# Substitutions in a minibinder against a PTS IIA component

The target was the galactose-inducible IIA component of a PTS system.

Target sequence: MMEHIYMNLHETASSQAGVFAAIADIAYKAGICTSPEDVKKGLAEREALSTTGFQDGFAIPHTQTDAITKPALVIVRTETGIEWDAFDEKPCFFFLSLLIPKNEAGTTHLKALSALSRGLMDEAKRQKLLETRTNEDMLTVLETDILTREDV

Starting minibinder sequence: MSKRELIEEKFSKPKSVSKAFIWFLYQFKDYLDDESFYRVYAAEGSLVEDPSLSKEEVLERLKEALLEVIDEIEEREKR

Modelled complex:
């Protein structure tokens, strides 16, 4: 279960690097990481190995680095589409970013990543995410429909 | 066409390793249980992050890992 979930649903960044910077800034201000530059670098390096851009504007940028001190999920929605090399070759605008400490890179990270990706492949769950307008509603959808497939 | 044949065909001419993997997830999302989903992500991550492997080696080993998961599910369904 993810205890640290943060959101910016009105992000104005217009590039991939800008999205990574926004995620890192949120993590730093929330006390989740010790180095926003290392988080930004980790996100960029992981993305370069294999795109995290799915279908219909969703992406799951993620990284595991010593600069992250607590596992966290950072949700960012951008006002414009961002070039992401996504599976369907469309821009992305909804980012579910998983930030994991290096020493927790085992089962917790993989369970969260698999739950997020499986949720994003479900059209009804994608629509619930798109329809949320507040941080409280987003948290509810994440916890009830996306992240809790393994326990009740 | 069998699930094995679909995977072999897609992995013979992929646009990229990552797009072939995401295609697999979409193609088989309703067939994979939660444990199988976890396993394919673990395989993709370990192969993609291994700096000693060429892109071709990653693609081939990923294809083999995905086929293994599919074969195991099919074997369980026969029981």
């Amino acid at each position: 279960m993810m205890e640290h979930i943060y959101m910016n649903l009105h992000e104005t960044a217009s590039s991939q690097a800008g999205v990574f910077a926004a995620i890192a800034d949120i993590a730093y201000k929330a006390g989740i990481c010790t180095s926003p530059e290392d988080v930004k670098k980790g996100l960029a390096e992981r993305e370069a190995l294999s795109t995290t851009g799915f279908q219909d504007g969703f992406a799951i940028p993620h990284t595991q680095t010593d600069a992250i001190t607590k596992p966290a999920l950072v949700i960012v929605r951008t006002e414009t589409g961002i070039e992401w090399d996504a599976f369907d070759e469309k821009p992305c605008f909804f980012f579910l970013s998983l930030l994991i400490p290096k020493n927790e890179a085992g089962t917790t990270h993989l369970k969260a990543l698999s739950a997020l990706s499986r949720g994003l492949m479900d059209e009804a769950k994608r629509q619930k995410l798109l329809e949320t307008r507040t941080n409280e509603d987003m948290l509810t959808v994440l916890e009830t429909d996306i992240l809790t497939r393994e326990d009740v | 066409m069998s699930k094995r044949e679909l995977i072999e065909e897609k992995f013979s001419k992929p646009k990229s390793v990552s797009k072939a993997f995401i295609w697999f997830l979409y193609q088989f999302k309703d067939y994979l249980d939660d444990e199988s989903f976890y396993r394919v992500y673990a395989a993709e991550g370990s192969l993609v992050e291994d700096p000693s492997l060429s892109k071709e080696e990653v693609l081939e080993r990923l294809k083999e890992a995905l086929l293994e998961v599919i074969d195991e599910i099919e074997e369980r369904e026969k029981r």

All structures and outcomes described here were predicted by a model, and none was measured experimentally.

## Round 1: K15S, I22M and F37K

In the starting binder, loop residue K15 formed a salt bridge with target E89, I22 in helix 2 lay against target F87, and F37 in helix 3 against target R118. Together, K15S, I22M and F37K were predicted to impair binding. The binder adopted a different pose, in which none of the new residues held a steady contact. No single substitution could be blamed, and the starting design remained the baseline.

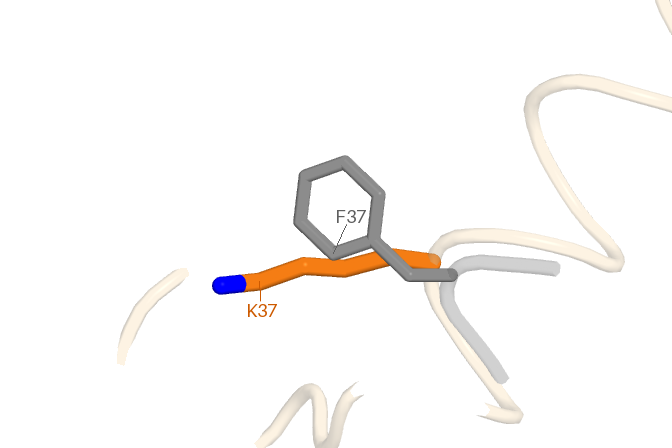
F37K with the old binder laid onto the new pose, the old side chain gray and the new orange; target residues, blue in other close-ups, are too distant to draw. Dashes in these pictures mark polar contacts in a single prediction; some don't hold up in repeat predictions, and the text doesn't count them.

## Round 2: Y26K

Y26K replaced a helix 2 tyrosine that touched target F54, Q55, F87 and M121 and hydrogen-bonded to the Q55 backbone. The substitution was computed to be unfavorable and was dropped. Lysine still bonded to Q55 and reached F87 and M121, but not F54. Elsewhere, binder K15 lost its salt bridge, and binder E44 its hydrogen bond to target S50. A flexible, charged chain probably suited this largely nonpolar patch less than a ring did.

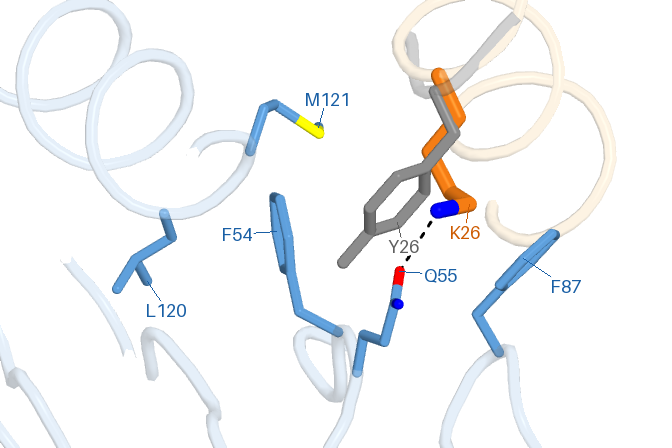
Y26K beside target F54, Q55, F87, L120 and M121.

## Round 3: Y26E

Y26E placed an acid where the same tyrosine had met target F54, Q55, F87 and M121. The predicted effect was negative, and the baseline stood. Glutamate only grazed Q55 and M121, although binder K29 gained a hydrogen bond to the M121 backbone. With either charge disfavored, loss of aromatic packing was the likely common cause.

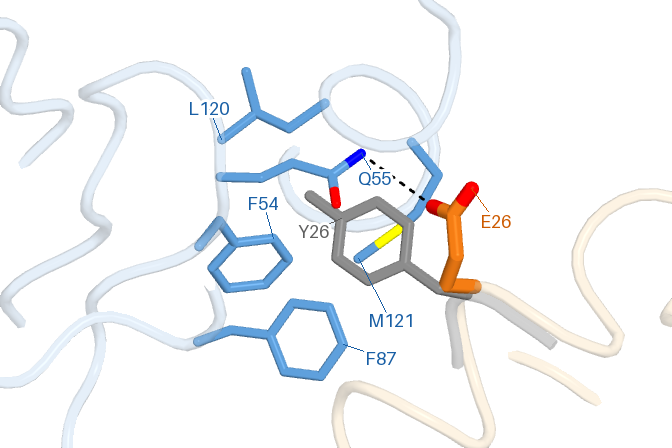
Y26E beside target F54, Q55, F87, L120 and M121.

## Round 4: G45E

G45E added a side chain in helix 3, where glycine had made no lasting contact with the target. It was predicted to improve binding and entered the baseline. The glutamate formed a salt bridge with target R46, hydrogen-bonded to H62, and rested against H62, L110 and L113. Binder F37 also reached target S117, while binder V48 left target L49. Glutamate apparently filled a vacant site, its methylene groups meeting the leucines and its carboxylate the polar partners.

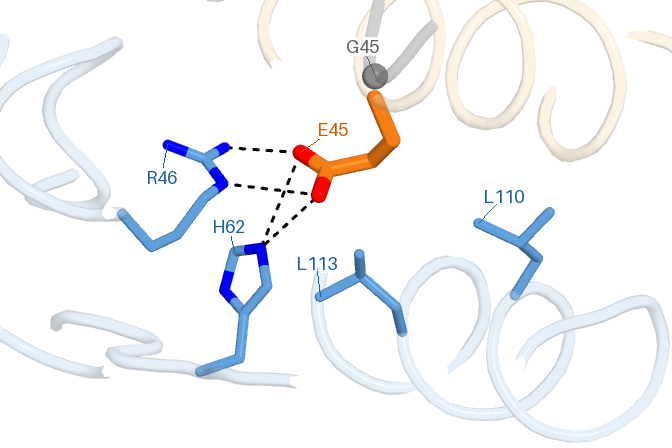
G45E among target R46, H62, L110 and L113.

## Round 5: L25F, D34P and F37K

Binder L25 in helix 2 touched target M121; in helix 3, D34 paired with target R118, and F37 covered target S117, R118 and M121. With L25F, D34P and F37K, the design was predicted to bind far more weakly and was discarded. F25 still met M121, but P34 and K37 held no steady contacts. Binder Y26 and L32 lost their hydrogen bonds to the target, and Y26 also left target F87. Losing both an acid and a ring beside R118 plausibly contributed.

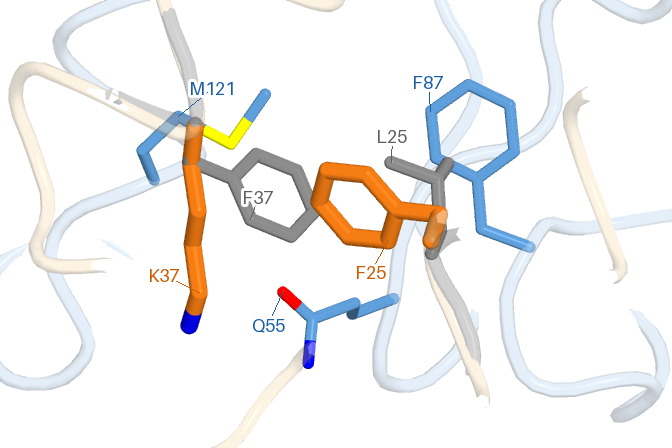
F37K and L25F with target Q55, F87 and M121, the old binder laid onto the new pose.

## Round 6: K19N, K29I and Y41M

In helix 2, binder K19 engaged target D85, F87 and the A86 backbone, and K29 touched target M121. In helix 3, Y41 met target L113 and hydrogen-bonded to S117. The predicted effect of K19N, K29I and Y41M was about neutral, so the baseline was retained. N19 kept only F87, giving up the salt bridge to D85, while I29 added target R118 and M41 traded its hydrogen bond for contact with target S114. New packing may have offset the polar losses.

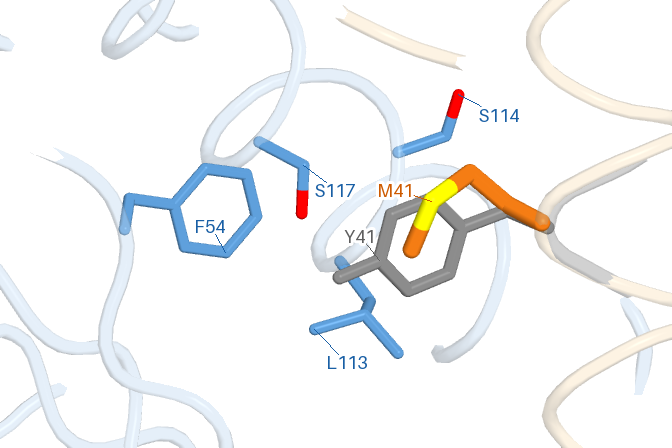
Y41M near target F54, L113, S114 and S117.

## Round 7: L6K, E35D and E44Y

L6K in helix 1 and E35D in helix 3 altered residues without stable target contacts, while E44Y in helix 3 replaced a glutamate that paired with target R46 and hydrogen-bonded to S50. The combination was computed to be favorable and became the baseline. Y44 kept the S50 bond without the salt bridge, and K6 and D35 remained unengaged. Binder Y41 gained target S114, but binder S18 and Y26 lost target T51 and F54, respectively. These contacts did not explain the gain.

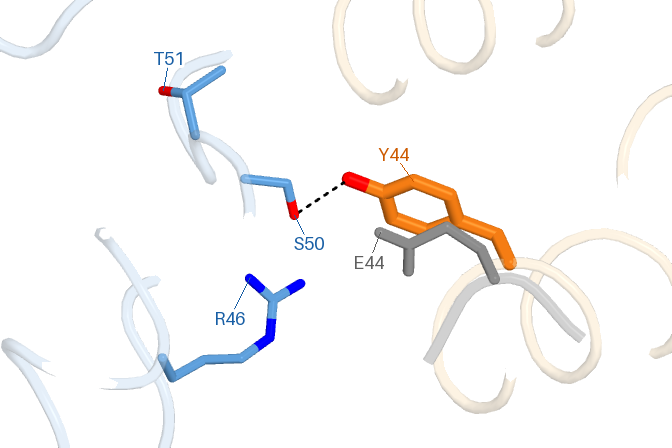
E44Y beside target R46, S50 and T51.

## Round 8: K29N, D33S, Y41V and A42K

Binder K29 touched target M121, and loop residue D33 grazed target R118. In helix 3, Y41 covered target L113, S114 and S117, while A42 scarcely reached target L110. The variant carrying K29N, D33S, Y41V and A42K was predicted to bind more tightly and was carried forward. The backbones of N29 and S33 hydrogen-bonded to R118, V41 retained L113 and S114, and K42 lay against L110. Binder I22 and Y26 gained target F54, though binder E49 lost packing against target R46. The helices may have seated more closely, but no substitution could be credited alone.

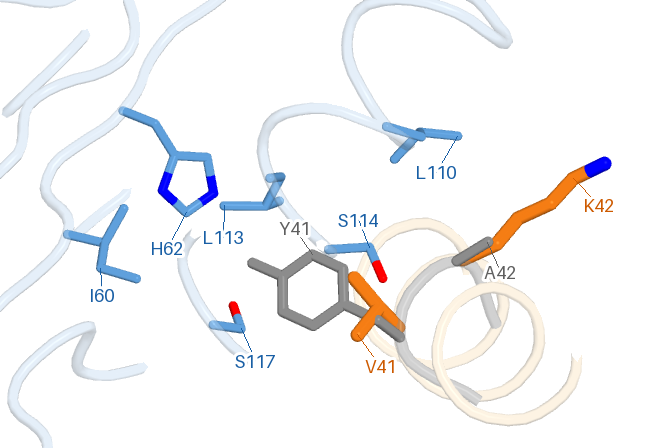
Y41V and A42K with target I60, H62, L110, L113, S114 and S117.

## Round 9: Y26K, K42M and V48I

Y26K removed the ring lying against target F54, Q55, F87 and M121. In helix 3, K42M changed a partner of target L110, and V48I a residue that skimmed target R46, L49 and S50. The predicted effect was negative, and none was kept. M42 and I48 preserved their predecessors' contacts, whereas K26 held only Q55 and F87. Binder E49 also lost its salt bridge to R46. Given round 2, tyrosine loss was the likeliest cause.

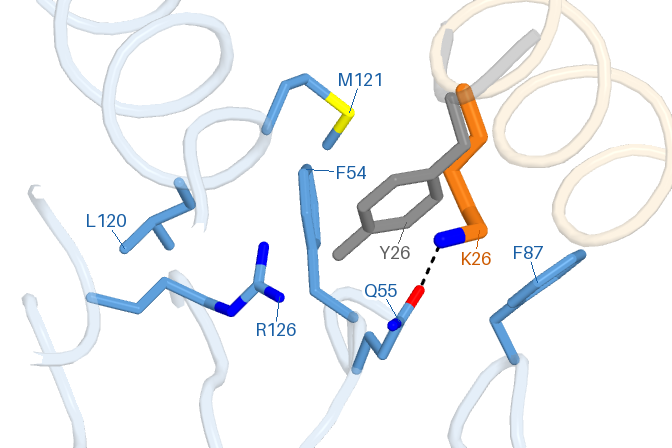
Y26K with target F54, Q55, F87, L120, M121 and R126.

## Round 10: F37V

F37V shortened the helix 3 residue spanning target S114, S117, R118 and M121. It was predicted to impair binding, leaving the baseline unchanged. Valine reached only S114 and R118. Binder S16 and S18 gained hydrogen bonds to target S50, but binder K15 lost its salt bridge, and Y26 lost target F54 and its bond to the Q55 backbone. Valine was probably too small to cover the surface beneath the ring.

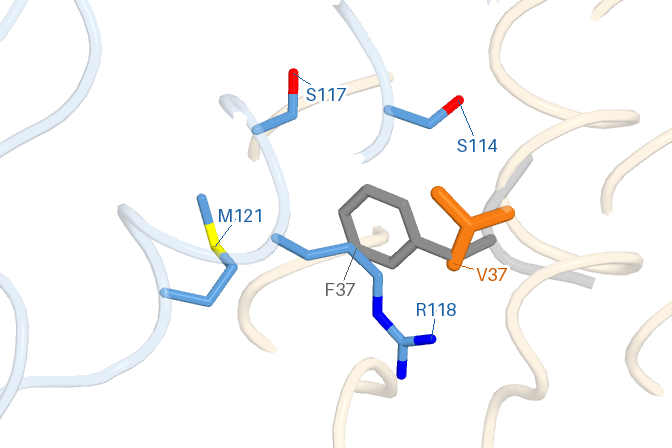
F37V facing target S114, S117, R118 and M121.

## Round 11: E45L

E45L put a nonpolar side chain in place of the glutamate engaging target R46, H62, L110 and L113. The substitution was computed to be unfavorable and was not adopted. Leucine nestled against target H109, L110 and L113 but could not bond to R46 or H62. Binder S18 gained hydrogen bonds, while binder K15, S33 and Y44 lost polar contacts. This suggested that the benefit in round 4 depended on the carboxylate, beyond simply filling space.

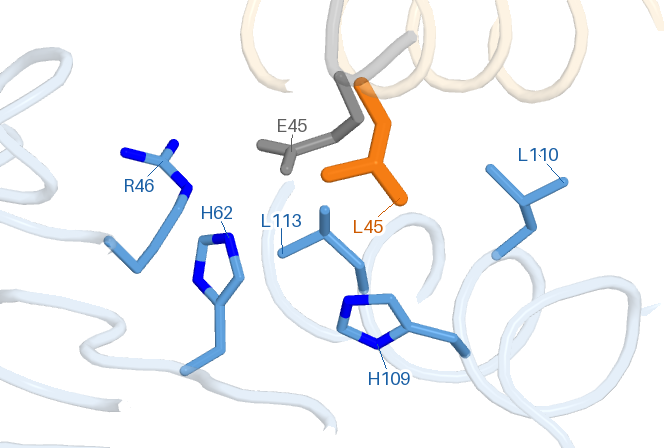
E45L among target R46, H62, H109, L110 and L113.

## Round 12: Y38F

Y38F removed the hydroxyl from a helix 3 tyrosine resting on target L110, K111 and S114. Binding was predicted to be essentially unchanged, and tyrosine stayed in the baseline. Phenylalanine kept those contacts and added target T107, implying that the hydroxyl contributed little.

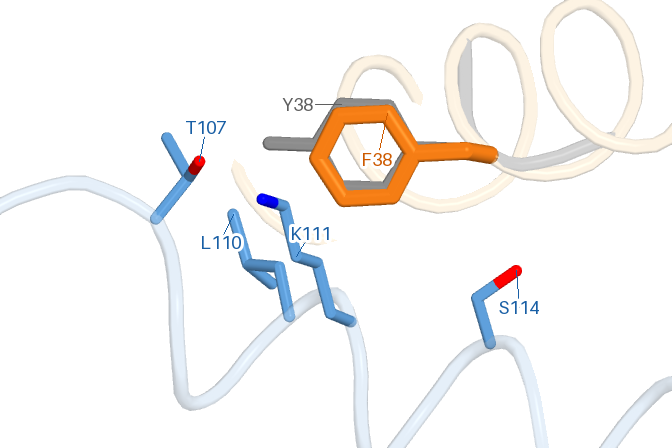
Y38F against target T107, L110, K111 and S114.

## Round 13: K19F, L32E, Y38W and V41T

Binder K19 paired with target D85 and touched F87, while the backbone of loop residue L32 bonded to target R118. Binder Y38 and V41 lay along the target helix between L110 and S114. Together, K19F, L32E, Y38W and V41T were computed to be strongly unfavorable and were discarded. The variant could not be placed reliably, so its contacts were unknown. A lost salt bridge, crowding by tryptophan or added polarity could each have contributed.

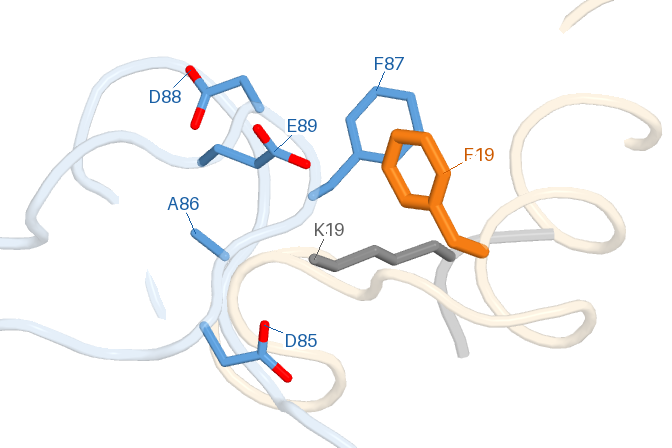
K19F near target D85, A86, F87, D88 and E89, the variant laid onto the earlier design's pose.

## Round 14: I22K, L25A and S33N

Binder I22 touched target F54 and F87, L25 touched target M121, and the S33 backbone bonded to target R118. I22K, L25A and S33N were predicted to impair binding severely, and the baseline stood. The binder shifted to another pose, with none of these positions steadily engaged. Charging and trimming the nonpolar face of helix 2 probably undermined its fit.

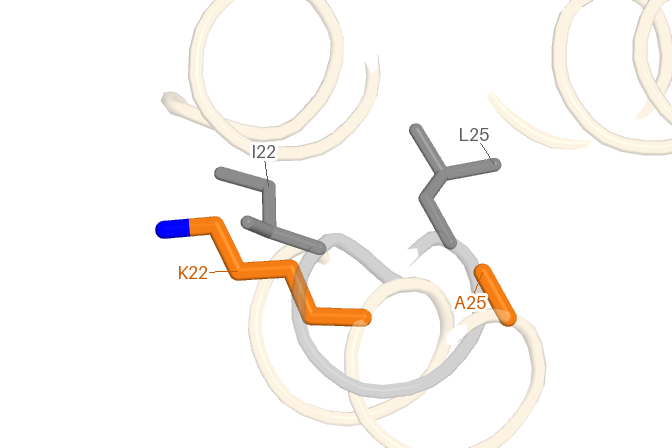
I22K and L25A with the old binder laid onto the new pose and no target residue near enough to draw.

## Round 15: F37K

F37K, now alone, replaced the ring covering target S114, S117, R118 and M121. The predicted effect was strongly negative, and phenylalanine was retained. Lysine touched only R118, bringing like charges together. Binder L32 and S33 lost their backbone bonds to that arginine, and binder E49 its salt bridge to target R46. Repulsion on top of lost packing would explain why lysine fared worse than valine, and F37K may likewise have contributed in rounds 1 and 5.

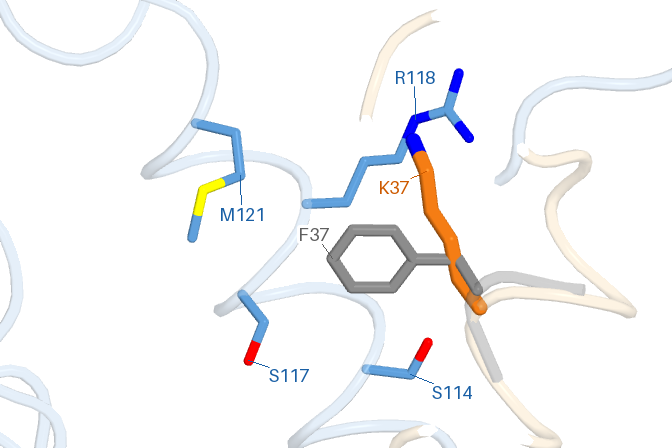
F37K facing target S114, S117, R118 and M121.

## Round 16: I22N, L25E, Y38F and Y44F

Binder I22 and L25 together covered target F54, F87 and M121; Y38 met target L110, K111 and S114; and Y44 bonded to target S50. With I22N, L25E, Y38F and Y44F, the design was predicted to bind much more weakly and was set aside. No dependable pose emerged. Since Y38F alone had been neutral, suspicion fell on the polar residues introduced into helix 2, although the missing Y44 hydroxyl could also have mattered.

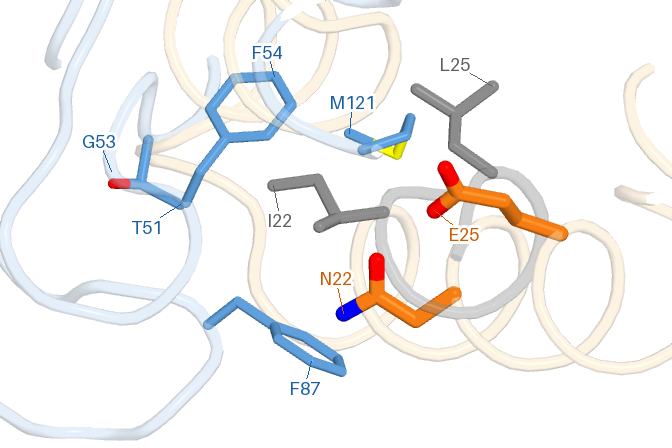
I22N and L25E near target T51, G53, F54, F87 and M121, the variant laid onto the earlier design's pose.

## Round 17: L32S, F37I and V41S

Binder L32 bonded through its backbone to target R118, F37 spanned target S114, S117, R118 and M121, and V41 touched target L113 and S114. L32S, F37I and V41S were computed to be highly unfavorable and were dropped. The binder's position was too uncertain for contacts to be assigned. Each substitution reduced nonpolar bulk, possibly leaving too little to support the interface or the binder's own fold.

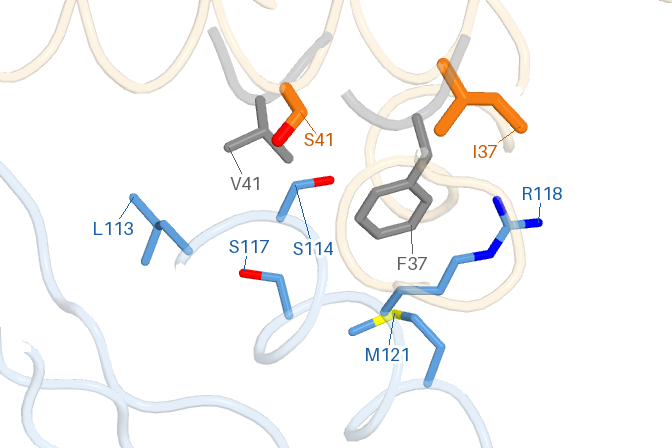
F37I and V41S with target L113, S114, S117, R118 and M121, the variant laid onto the earlier design's pose.

## Round 18: K19E, L25I and Y26E

Along helix 2, K19E reversed the charge paired with target D85, L25I reshaped a partner of target M121, and Y26E removed the ring meeting target F54, Q55, F87 and M121. The set was predicted to impair binding greatly and was not kept. I25 retained M121, but E19 and E26 touched only F87. Binder S18 and W23 also lost their packing against target S50 and F87. The broken salt bridge plausibly compounded the penalty seen for Y26E in round 3.

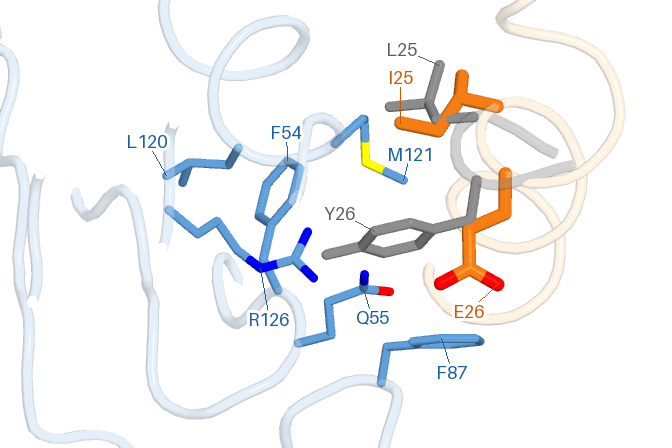
Y26E and L25I with target F54, Q55, F87, L120, M121 and R126.

## Round 19: N29M, D34W, Y44H and V48L

Binder N29 touched target M121 and bonded through its backbone to target R118, the salt-bridge partner of binder D34. Binder Y44 bonded to target S50, and V48 brushed target R46, L49 and S50. The predicted effect of N29M, D34W, Y44H and V48L was strongly negative, so the baseline was retained. Without a reliable pose the cause remained unclear, though losing the acid beside R118 was one candidate.

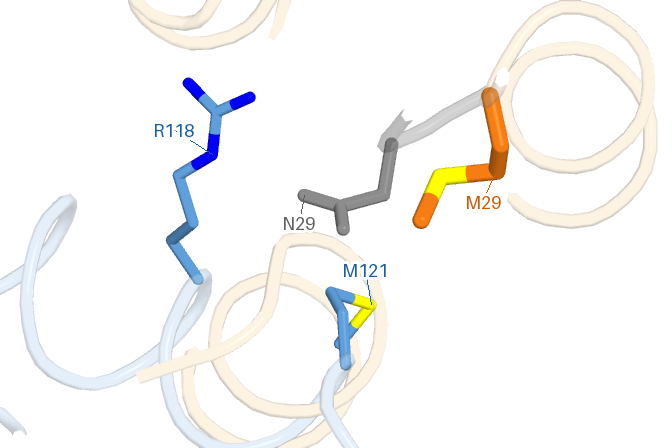
N29M beside target R118 and M121, the variant laid onto the earlier design's pose.

## The resulting design

The best design was the baseline from round 8, carrying L6K, K29N, D33S, E35D, Y41V, A42K, E44Y and G45E. It was predicted to bind far more tightly than the starting design, and its interface was modelled with confidence.

Final sequence: MSKREKIEEKFSKPKSVSKAFIWFLYQFNDYLSDDSFYRVVKAYESLVEDPSLSKEEVLERLKEALLEVIDEIEEREKR

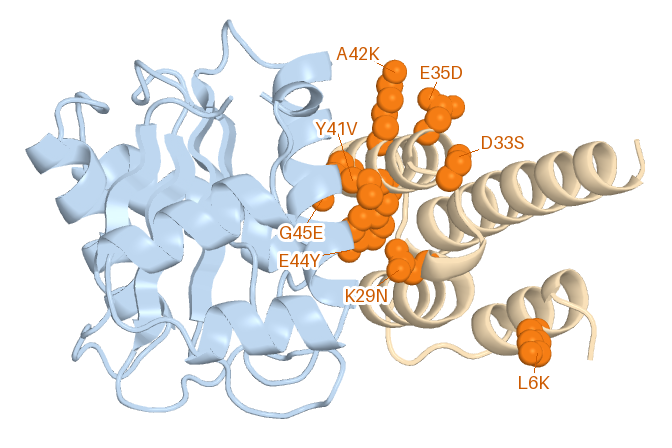
The whole final complex, with the target pale blue, the binder pale orange and side chains that differ from the start as orange spheres.

## What the predictions favored

On binder helix 2, the predictions favored a largely nonpolar face of I22, W23, L25 and Y26 against target F54, F87 and M121. Tyrosine at position 26 had the clearest support, combining ring packing with a hydrogen bond to the target Q55 backbone. Binder K15 and K19 flanked this face with salt bridges to target E89 and D85, although neither was varied alone, and one variant lost the K19 bridge without net cost.

On helix 3, they favored phenylalanine at position 37, spanning the target helix from S114 to M121, and glutamate at 45, engaging target R46 and H62. Position 38 accepted tyrosine or phenylalanine. Position 41 accommodated tyrosine, methionine or valine, the latter two tested only alongside other substitutions. Target R118 was held by binder D34 and the backbone at positions 29, 32 and 33, suggesting that the shape of the turn between the helices mattered.

The predictions argued against either charge at binder position 26, a small or especially a positive residue at 37, and loss of the carboxylate at 45. Polar or charged replacements at 22 and 25, and removal of the acid at 34, also appeared best avoided, though that evidence came only from combined substitutions.